Engineer: The target is the bacterial transcriptional regulator MntR: MISDHTAEKPLTSVMEDYLEAIYDLEKDQRVVRVRDIAKKMDVKMPSVTSMLKTLNERRLVHYEKYEYVELTDDGANIGREIRRKHELIRKFLTEILQIDFKTADEDACKIEHTLSPVTLDSLTDFIEFIHICPMGGDRPTLFEEYRRKKSC
The starting minibinder is: GPEDEEERLKAEIAALILLIFAAAAAIYMIPGDDERARRLRARLREIARDALRRLSRLWEEQERREEEERRRRRG

Modelled complex:
Amino acid sequence: MISDHTAEKPLTSVMEDYLEAIYDLEKDQRVVRVRDIAKKMDVKMPSVTSMLKTLNERRLVHYEKYEYVELTDDGANIGREIRRKHELIRKFLTEILQIDFKTADEDACKIEHTLSPVTLDSLTDFIEFIHICPMGGDRPTLFEEYRRKKSC
Amino acid sequence: GPEDEEERLKAEIAALILLIFAAAAAIYMIPGDDERARRLRARLREIARDALRRLSRLWEEQERREEEERRRRRG
Repeated sequence: MISDHTAEKPLTSVMEDYLEAIYDLEKDQRVVRVRDIAKKMDVKMPSVTSMLKTLNERRLVHYEKYEYVELTDDGANIGREIRRKHELIRKFLTEILQIDFKTADEDACKIEHTLSPVTLDSLTDFIEFIHICPMGGDRPTLFEEYRRKKSC
Repeated sequence: GPEDEEERLKAEIAALILLIFAAAAAIYMIPGDDERARRLRARLREIARDALRRLSRLWEEQERREEEERRRRRG
């Protein structure tokens, strides 16, 4: 498993989309139901129920028939990581390439689904690396801080 | 064959994505805000945006091939 050391087995893109969706819903709601997921994913409730059973078997969600849905710690970690990578890619497109938010958000999603997990992880790791310590010297970071200070 | 063509399409898409990020990283690493820095960043943005346009065409081609394969399996 290359893309995430906390994942036990390779996840499909659809499984990842579900975990990200449930993660987002848990931030907005205390109770997540099958219908909430179906609405957010634009799919029918039987499809959601089938996927939740699969995710439950993988210990990524807690799901009882006709009950609410909760992420396990592992499921939440995966959902959080997927959201983080999406945001890293989108922000890189908007801030560096000056692409509008809507286009960048859509392209980030396509990039995430197109790249292999290994390539995606390497790319997002690189984005983070250049923000923290690009040449050991912080030139991009110093420029970003300068720009932020000017806006104050 | 068809499998070789699909692999080439995926590889080209991946290469364009990497080019886009390489250009973005280069823009990010350019210090300063003088005229030379601004011009270099503008050139890199143009390269990245051109790659995005090519990528959009390849994503459409990938969708077309997937639709054709579904039609063959139904027929």
Where do they meet?

Analyst: Two binder helices cover a largely hydrophobic, helical patch of MntR. The first carries Ile17 and Phe21, the second Arg45, Arg49 and Trp59. All structures and binding outcomes here are computed, not measured.

Engineer: Is L55A favourable for binding?

Analyst: Yes, it is predicted to be, and it becomes the working design. Neither side chain at this second-helix position holds a steady target contact. Binder Leu52 gains target Asp107 while binder Phe21 loses target Ile111, which does not clearly explain the improvement.

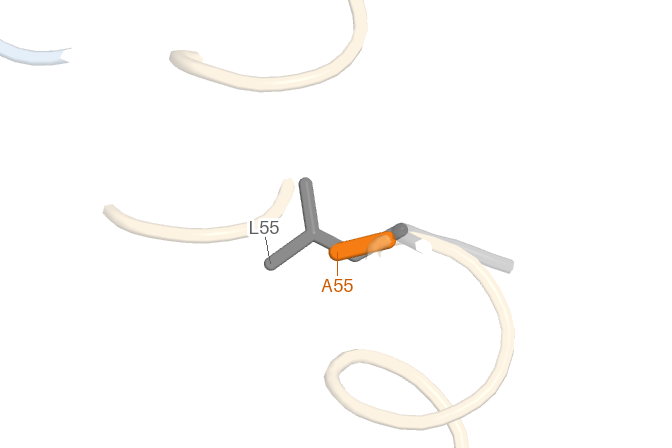
L55A, with no target residue near enough to draw; close-ups show old side chains gray, new ones orange and target residues blue. These views use one predicted model apiece and draw its polar contacts as dashes; the text follows the consensus of the predictions, so the two can differ.

Engineer: What does I17E+L18I+F21Y+R45D do?

Analyst: Predicted binding becomes far weaker, with no reliable placement. Binder Ile17 and Phe21 normally rest on hydrophobic side chains, including target Leu115 and Phe92. Adding charge or a hydroxyl there is plausibly costly, but the four substitutions cannot be separated.

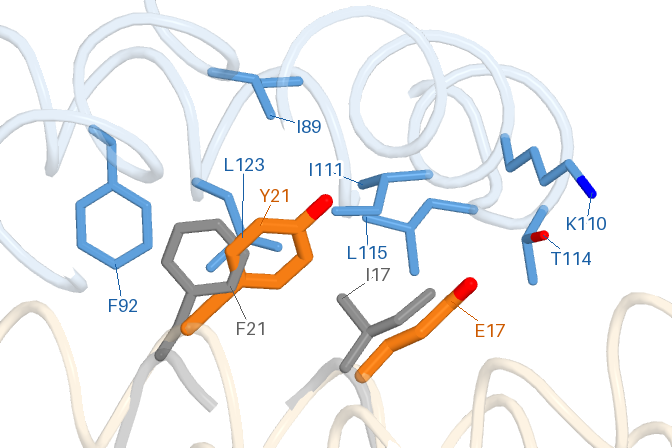
F21Y and I17E, overlaid on the earlier pose, near target Phe92, Ile111 and Leu115.

Engineer: Does A24G retain less affinity than the working design?

Analyst: No, it is predicted to hold more, and we keep it. Binder Ala24 sits against target Phe92, whereas glycine only grazes Phe92, Ile96 and Leu97. Binder Phe21 regains target Ile111, though binder Tyr28 loses target Arg139. Removing the methyl may let the first helix settle more snugly.

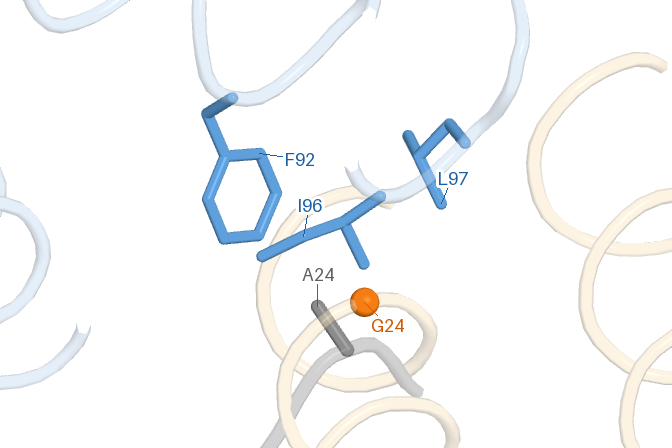
A24G beside target Phe92, Ile96 and Leu97.

Engineer: Would K10Q+I13L+I30T+E60G mature affinity?

Analyst: No, predicted affinity stays about flat, so it is set aside. Binder Gln10 adds a hydrogen bond to the backbone of target Thr114, but Leu13 meets that threonine more lightly than isoleucine does. The two might offset each other. Binder positions 30 and 60 stay clear of the target.

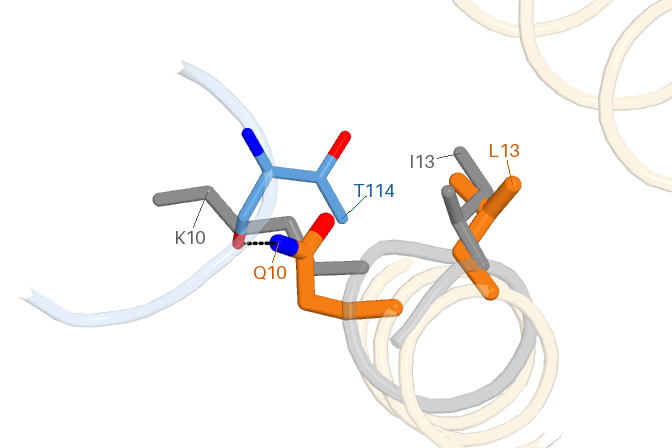
I13L and K10Q near target Thr114.

Engineer: Summarise the consequence of K10S+F21H.

Analyst: Greatly reduced binding is predicted, and no dependable pose emerges. Binder Lys10 has no lasting contact to lose, while Phe21 nestles among target Phe92, Ile111, Leu123 and Ile127. The smaller, polar histidine is the likelier culprit, though it is not tested alone.

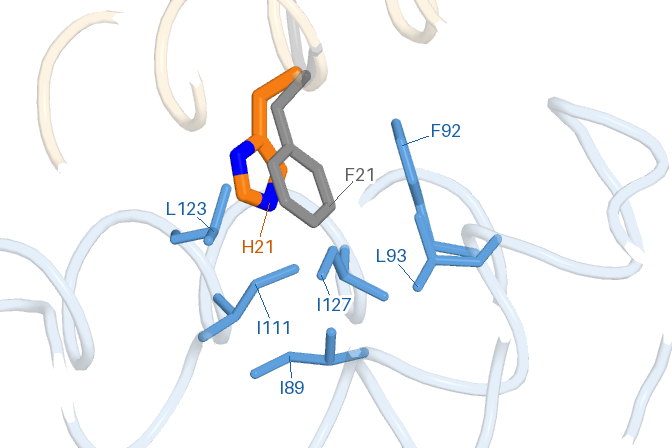
F21H, overlaid on the earlier pose, among target Phe92, Ile111, Leu123 and Ile127.

Engineer: Is L18Y a favourable change?

Analyst: It is neutral in the prediction and is not kept. Tyrosine turns the leucine's glancing contact with target Thr119 into firmer packing, but extra bulk here apparently adds little.

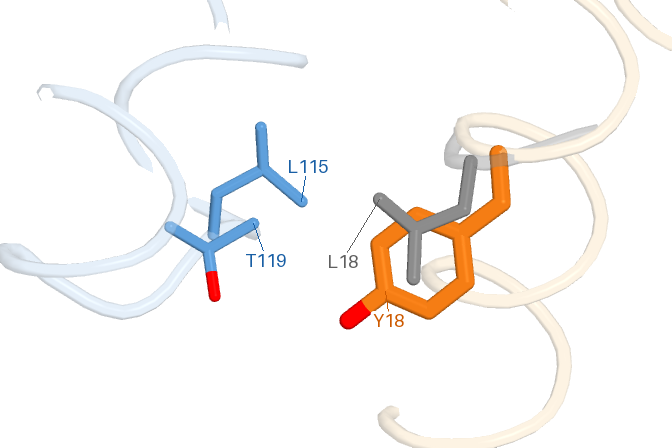
L18Y beside target Leu115 and Thr119.

Engineer: What follows from K10E+I17N+I30E+R45Q?

Analyst: Modelled binding becomes much weaker, leaving the binder's position uncertain. Binder Ile17 normally contacts target Ile111, Thr114 and Leu115, a poor setting for asparagine. Binder Arg45 hydrogen-bonds to the backbone of target Ile96, which the shorter glutamine may not reach. Either could contribute.

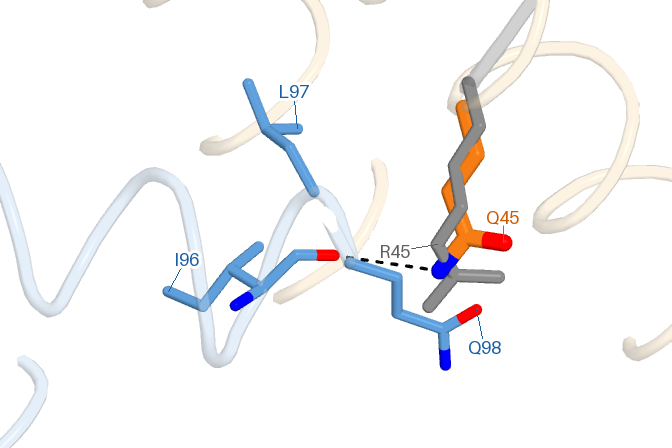
R45Q near target Ile96, Leu97 and Gln98.

Engineer: Does I20E+F21Y+R45S+L52Y retain less affinity?

Analyst: Yes, it is predicted to retain less, and the binder moves to another surface. There binder Glu20 forms salt bridges with target Arg33 and Arg35, Tyr21 hydrogen-bonds to Arg35, and Tyr52 lies against target Tyr66 and Tyr68. These contacts apparently do not compensate for leaving the hydrophobic patch.

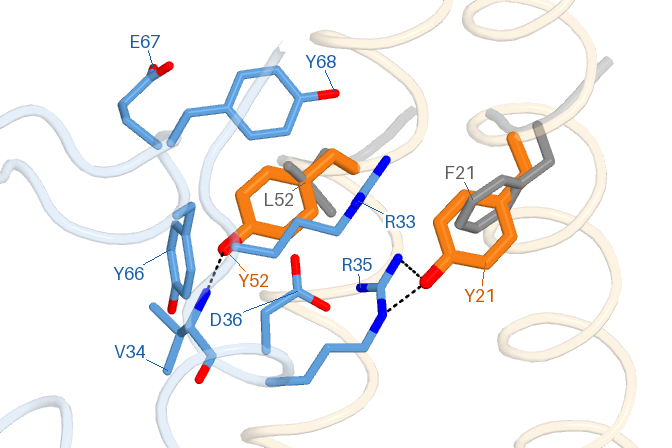
L52Y and F21Y, with the old binder overlaid on the new pose, near target Arg33, Arg35, Tyr66 and Tyr68.

Engineer: Would F21Y alone mature affinity?

Analyst: No, it severely erodes predicted affinity, and no convincing complex remains. The only addition is a hydroxyl, which the pocket around target Phe92, Ile111, Leu123 and Ile127 probably can neither fit nor hydrogen-bond. This substitution could suffice to explain both earlier mutants containing it.

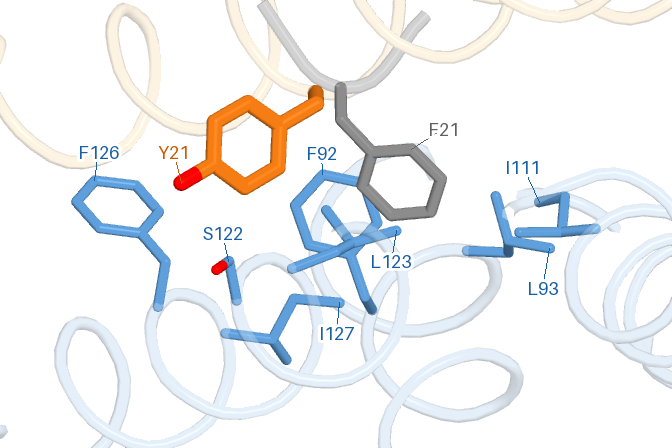
F21Y among target Phe92, Ile111, Leu123 and Ile127.

Engineer: How would you sum up I13A+A14Q?

Analyst: Enhanced predicted binding, making it the working design. Binder Ala14 only brushes target Leu115, but Gln14 reaches target Thr114, packing against it and hydrogen-bonding to its backbone, while Ala13 gives up most of its contact there. Binder Phe21 gains target Ile89, and Ala25 loosens from target Phe126. The new bond may help, but neither substitution is isolated.

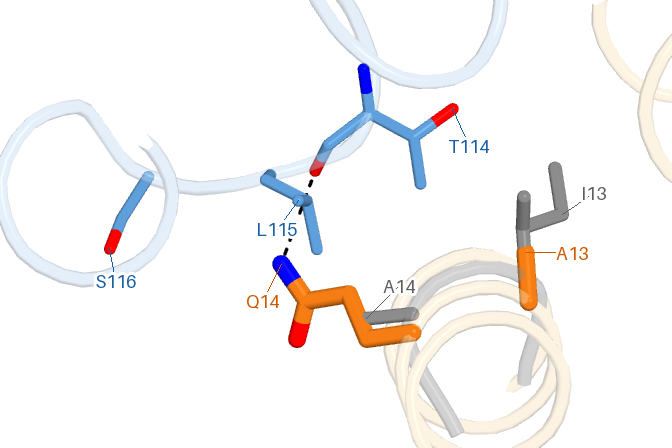
A14Q and I13A beside target Thr114, Leu115 and Ser116.

Engineer: Is R49H favourable?

Analyst: It is predicted to be neither helpful nor harmful, so arginine stays. Histidine keeps the hydrogen bond to the backbone of target Leu97, drops the one to Gln98 and adds packing on Ile99. Binder Tyr28 also loses target Ile96. The exchange looks roughly even.

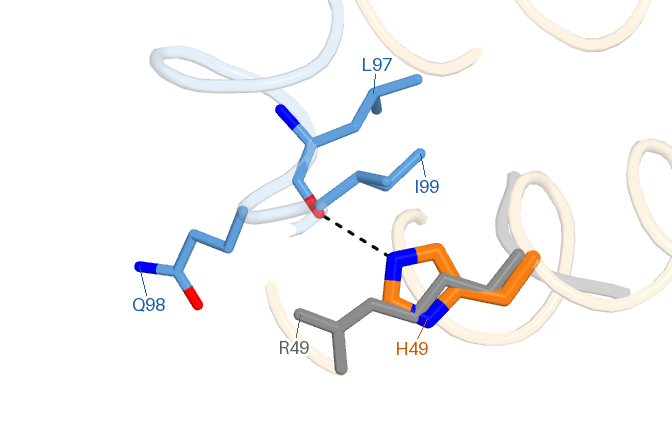
R49H beside target Leu97, Gln98 and Ile99.

Engineer: What consequence does A13F+Q14G+R45Q+R49L have?

Analyst: Binding is expected to become far weaker, with no trustworthy pose. Binder Gln14, Arg45 and Arg49 all hydrogen-bond to target backbone, at Thr114, Ile96 and Leu97 to Gln98 respectively. Replacing all three may unfasten both ends of the patch, and the bulky binder Phe13 could also interfere.

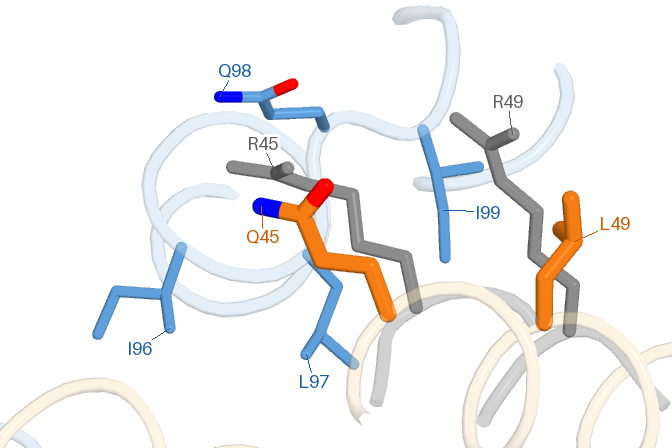
R45Q and R49L near target Ile96, Leu97, Gln98 and Ile99.

Engineer: Does M29Y+I30T+D34S+R49H retain less affinity?

Analyst: No, about the same by prediction, and it is not adopted. Binder Met29 rests on target Met135, whereas Tyr29 merely skims target Phe126 and Ile130. Binder His49 makes its earlier trade, and Phe21 loses target Ile89. Binder loop positions 30 and 34 make no steady contact.

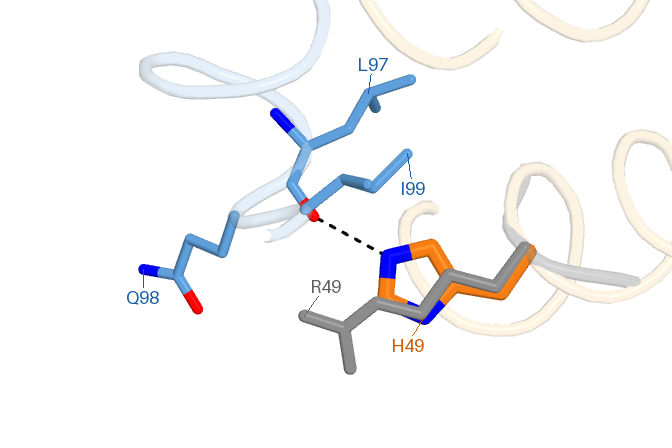
R49H within this mutant, beside target Leu97, Gln98 and Ile99.

Engineer: Would A25I+I27V+M29Y+R49H count as affinity-maturing?

Analyst: Yes, predicted affinity rises, and all four are carried forward. Binder Ile25 presses on target Phe92 and Phe126, which alanine scarcely reaches, and Val27 keeps target Ile96. Binder Tyr29 now lies against target Ile130, Met135 and Arg139, hydrogen-bonding to the arginine. Since M29Y and R49H bring no gain in the previous mutant, better filling at position 25 is a plausible contributor, but it is not tested separately.

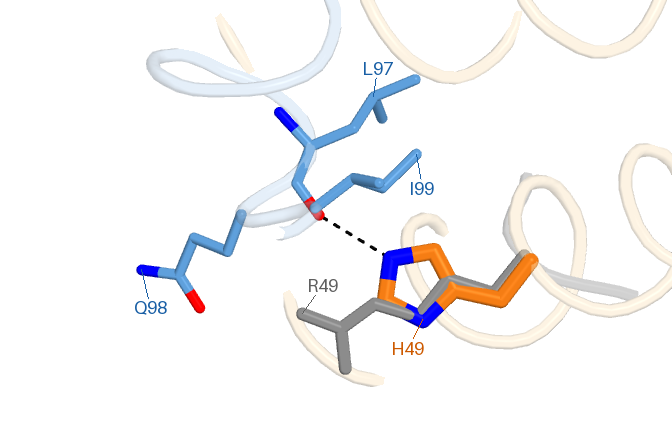
R49H within this combination, next to target Leu97, Gln98 and Ile99.

Engineer: What is the upshot of R65V?

Analyst: Essentially unaltered binding in the model, so arginine remains. Neither side chain at this second-helix position engages the target steadily.

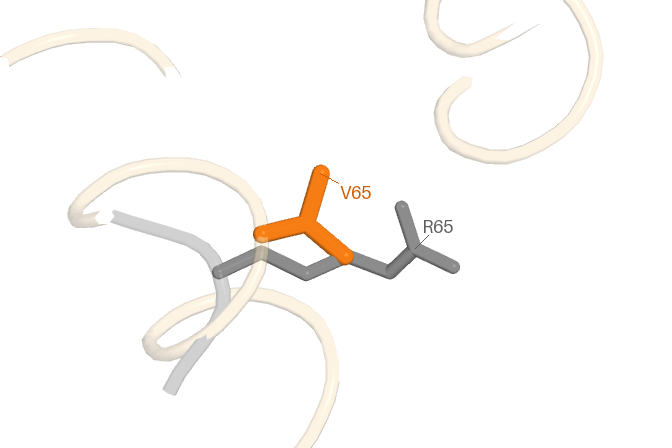
R65V, with no target residue near enough to draw.

Engineer: Is I20V favourable?

Analyst: It is predicted to be neutral, and isoleucine stays. Both hydrophobic side chains only graze target Phe92, Leu93 and Leu97. Binder Ile17 loses target Thr114 without evident cost.

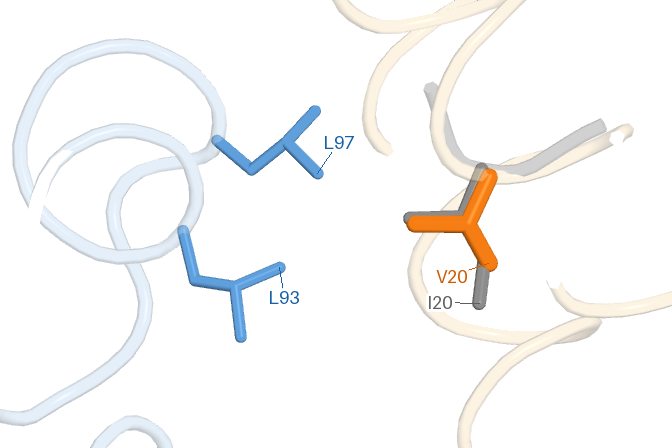
I20V near target Leu93 and Leu97.

Engineer: What does I20D+W59H do to binding?

Analyst: It becomes far weaker in the prediction, with no settled placement. Binder Asp20 would bring charge beside hydrophobic target residues. Binder Trp59 covers target Asp107, Lys110 and Ile111 and hydrogen-bonds to Thr114, a span histidine probably cannot match. Their shares of the loss are unresolved.

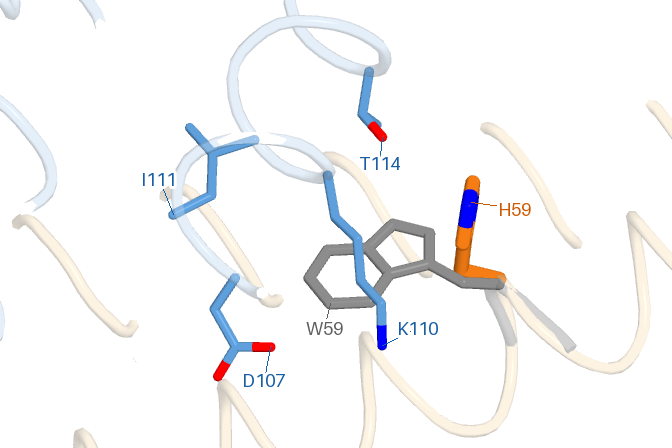
W59H beside target Asp107, Lys110, Ile111 and Thr114.

Engineer: Which design comes out best?

Analyst: The one carrying I13A+A14Q+A24G+A25I+I27V+M29Y+R49H+L55A, predicted to bind far better than the start: GPEDEEERLKAEAQALILLIFAAGIAVYYIPGDDERARRLRARLREIAHDALRRASRLWEEQERREEEERRRRRG

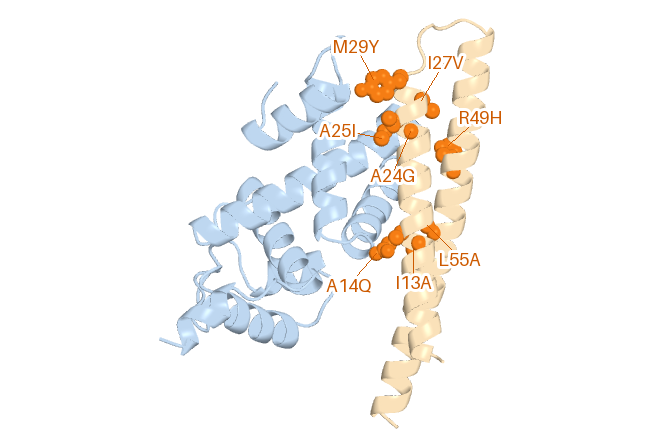
The final complex, with the target pale blue, the binder pale orange and changed side chains as orange spheres.

Engineer: So what does MntR want from a binder?

Analyst: The predictions favour a hydrophobic centre on the first helix: Phe21 among target Ile89, Phe92, Ile111, Leu123 and Ile127, flanked by aliphatic Ile17 and Ile25, with tiny Gly24 facing target Phe92. Binder Val27, Tyr28 and Tyr29 extend the cover over target Ile96, Ile130 and Met135.

Around that centre they favour hydrogen-bond donors that reach target backbone: Gln14, Arg45, and histidine or arginine at 49. Binder Trp59 supplies a broad ring over target Lys110 and Ile111, binder Glu63 pairs with that lysine, and alanine is preferred to leucine at 55.

Above all, the predictions argue against tyrosine at 21. Histidine at 21 or 59, polar residues at 17, acids at 20 and replacing Arg45 also look risky, though that evidence comes only from combined substitutions.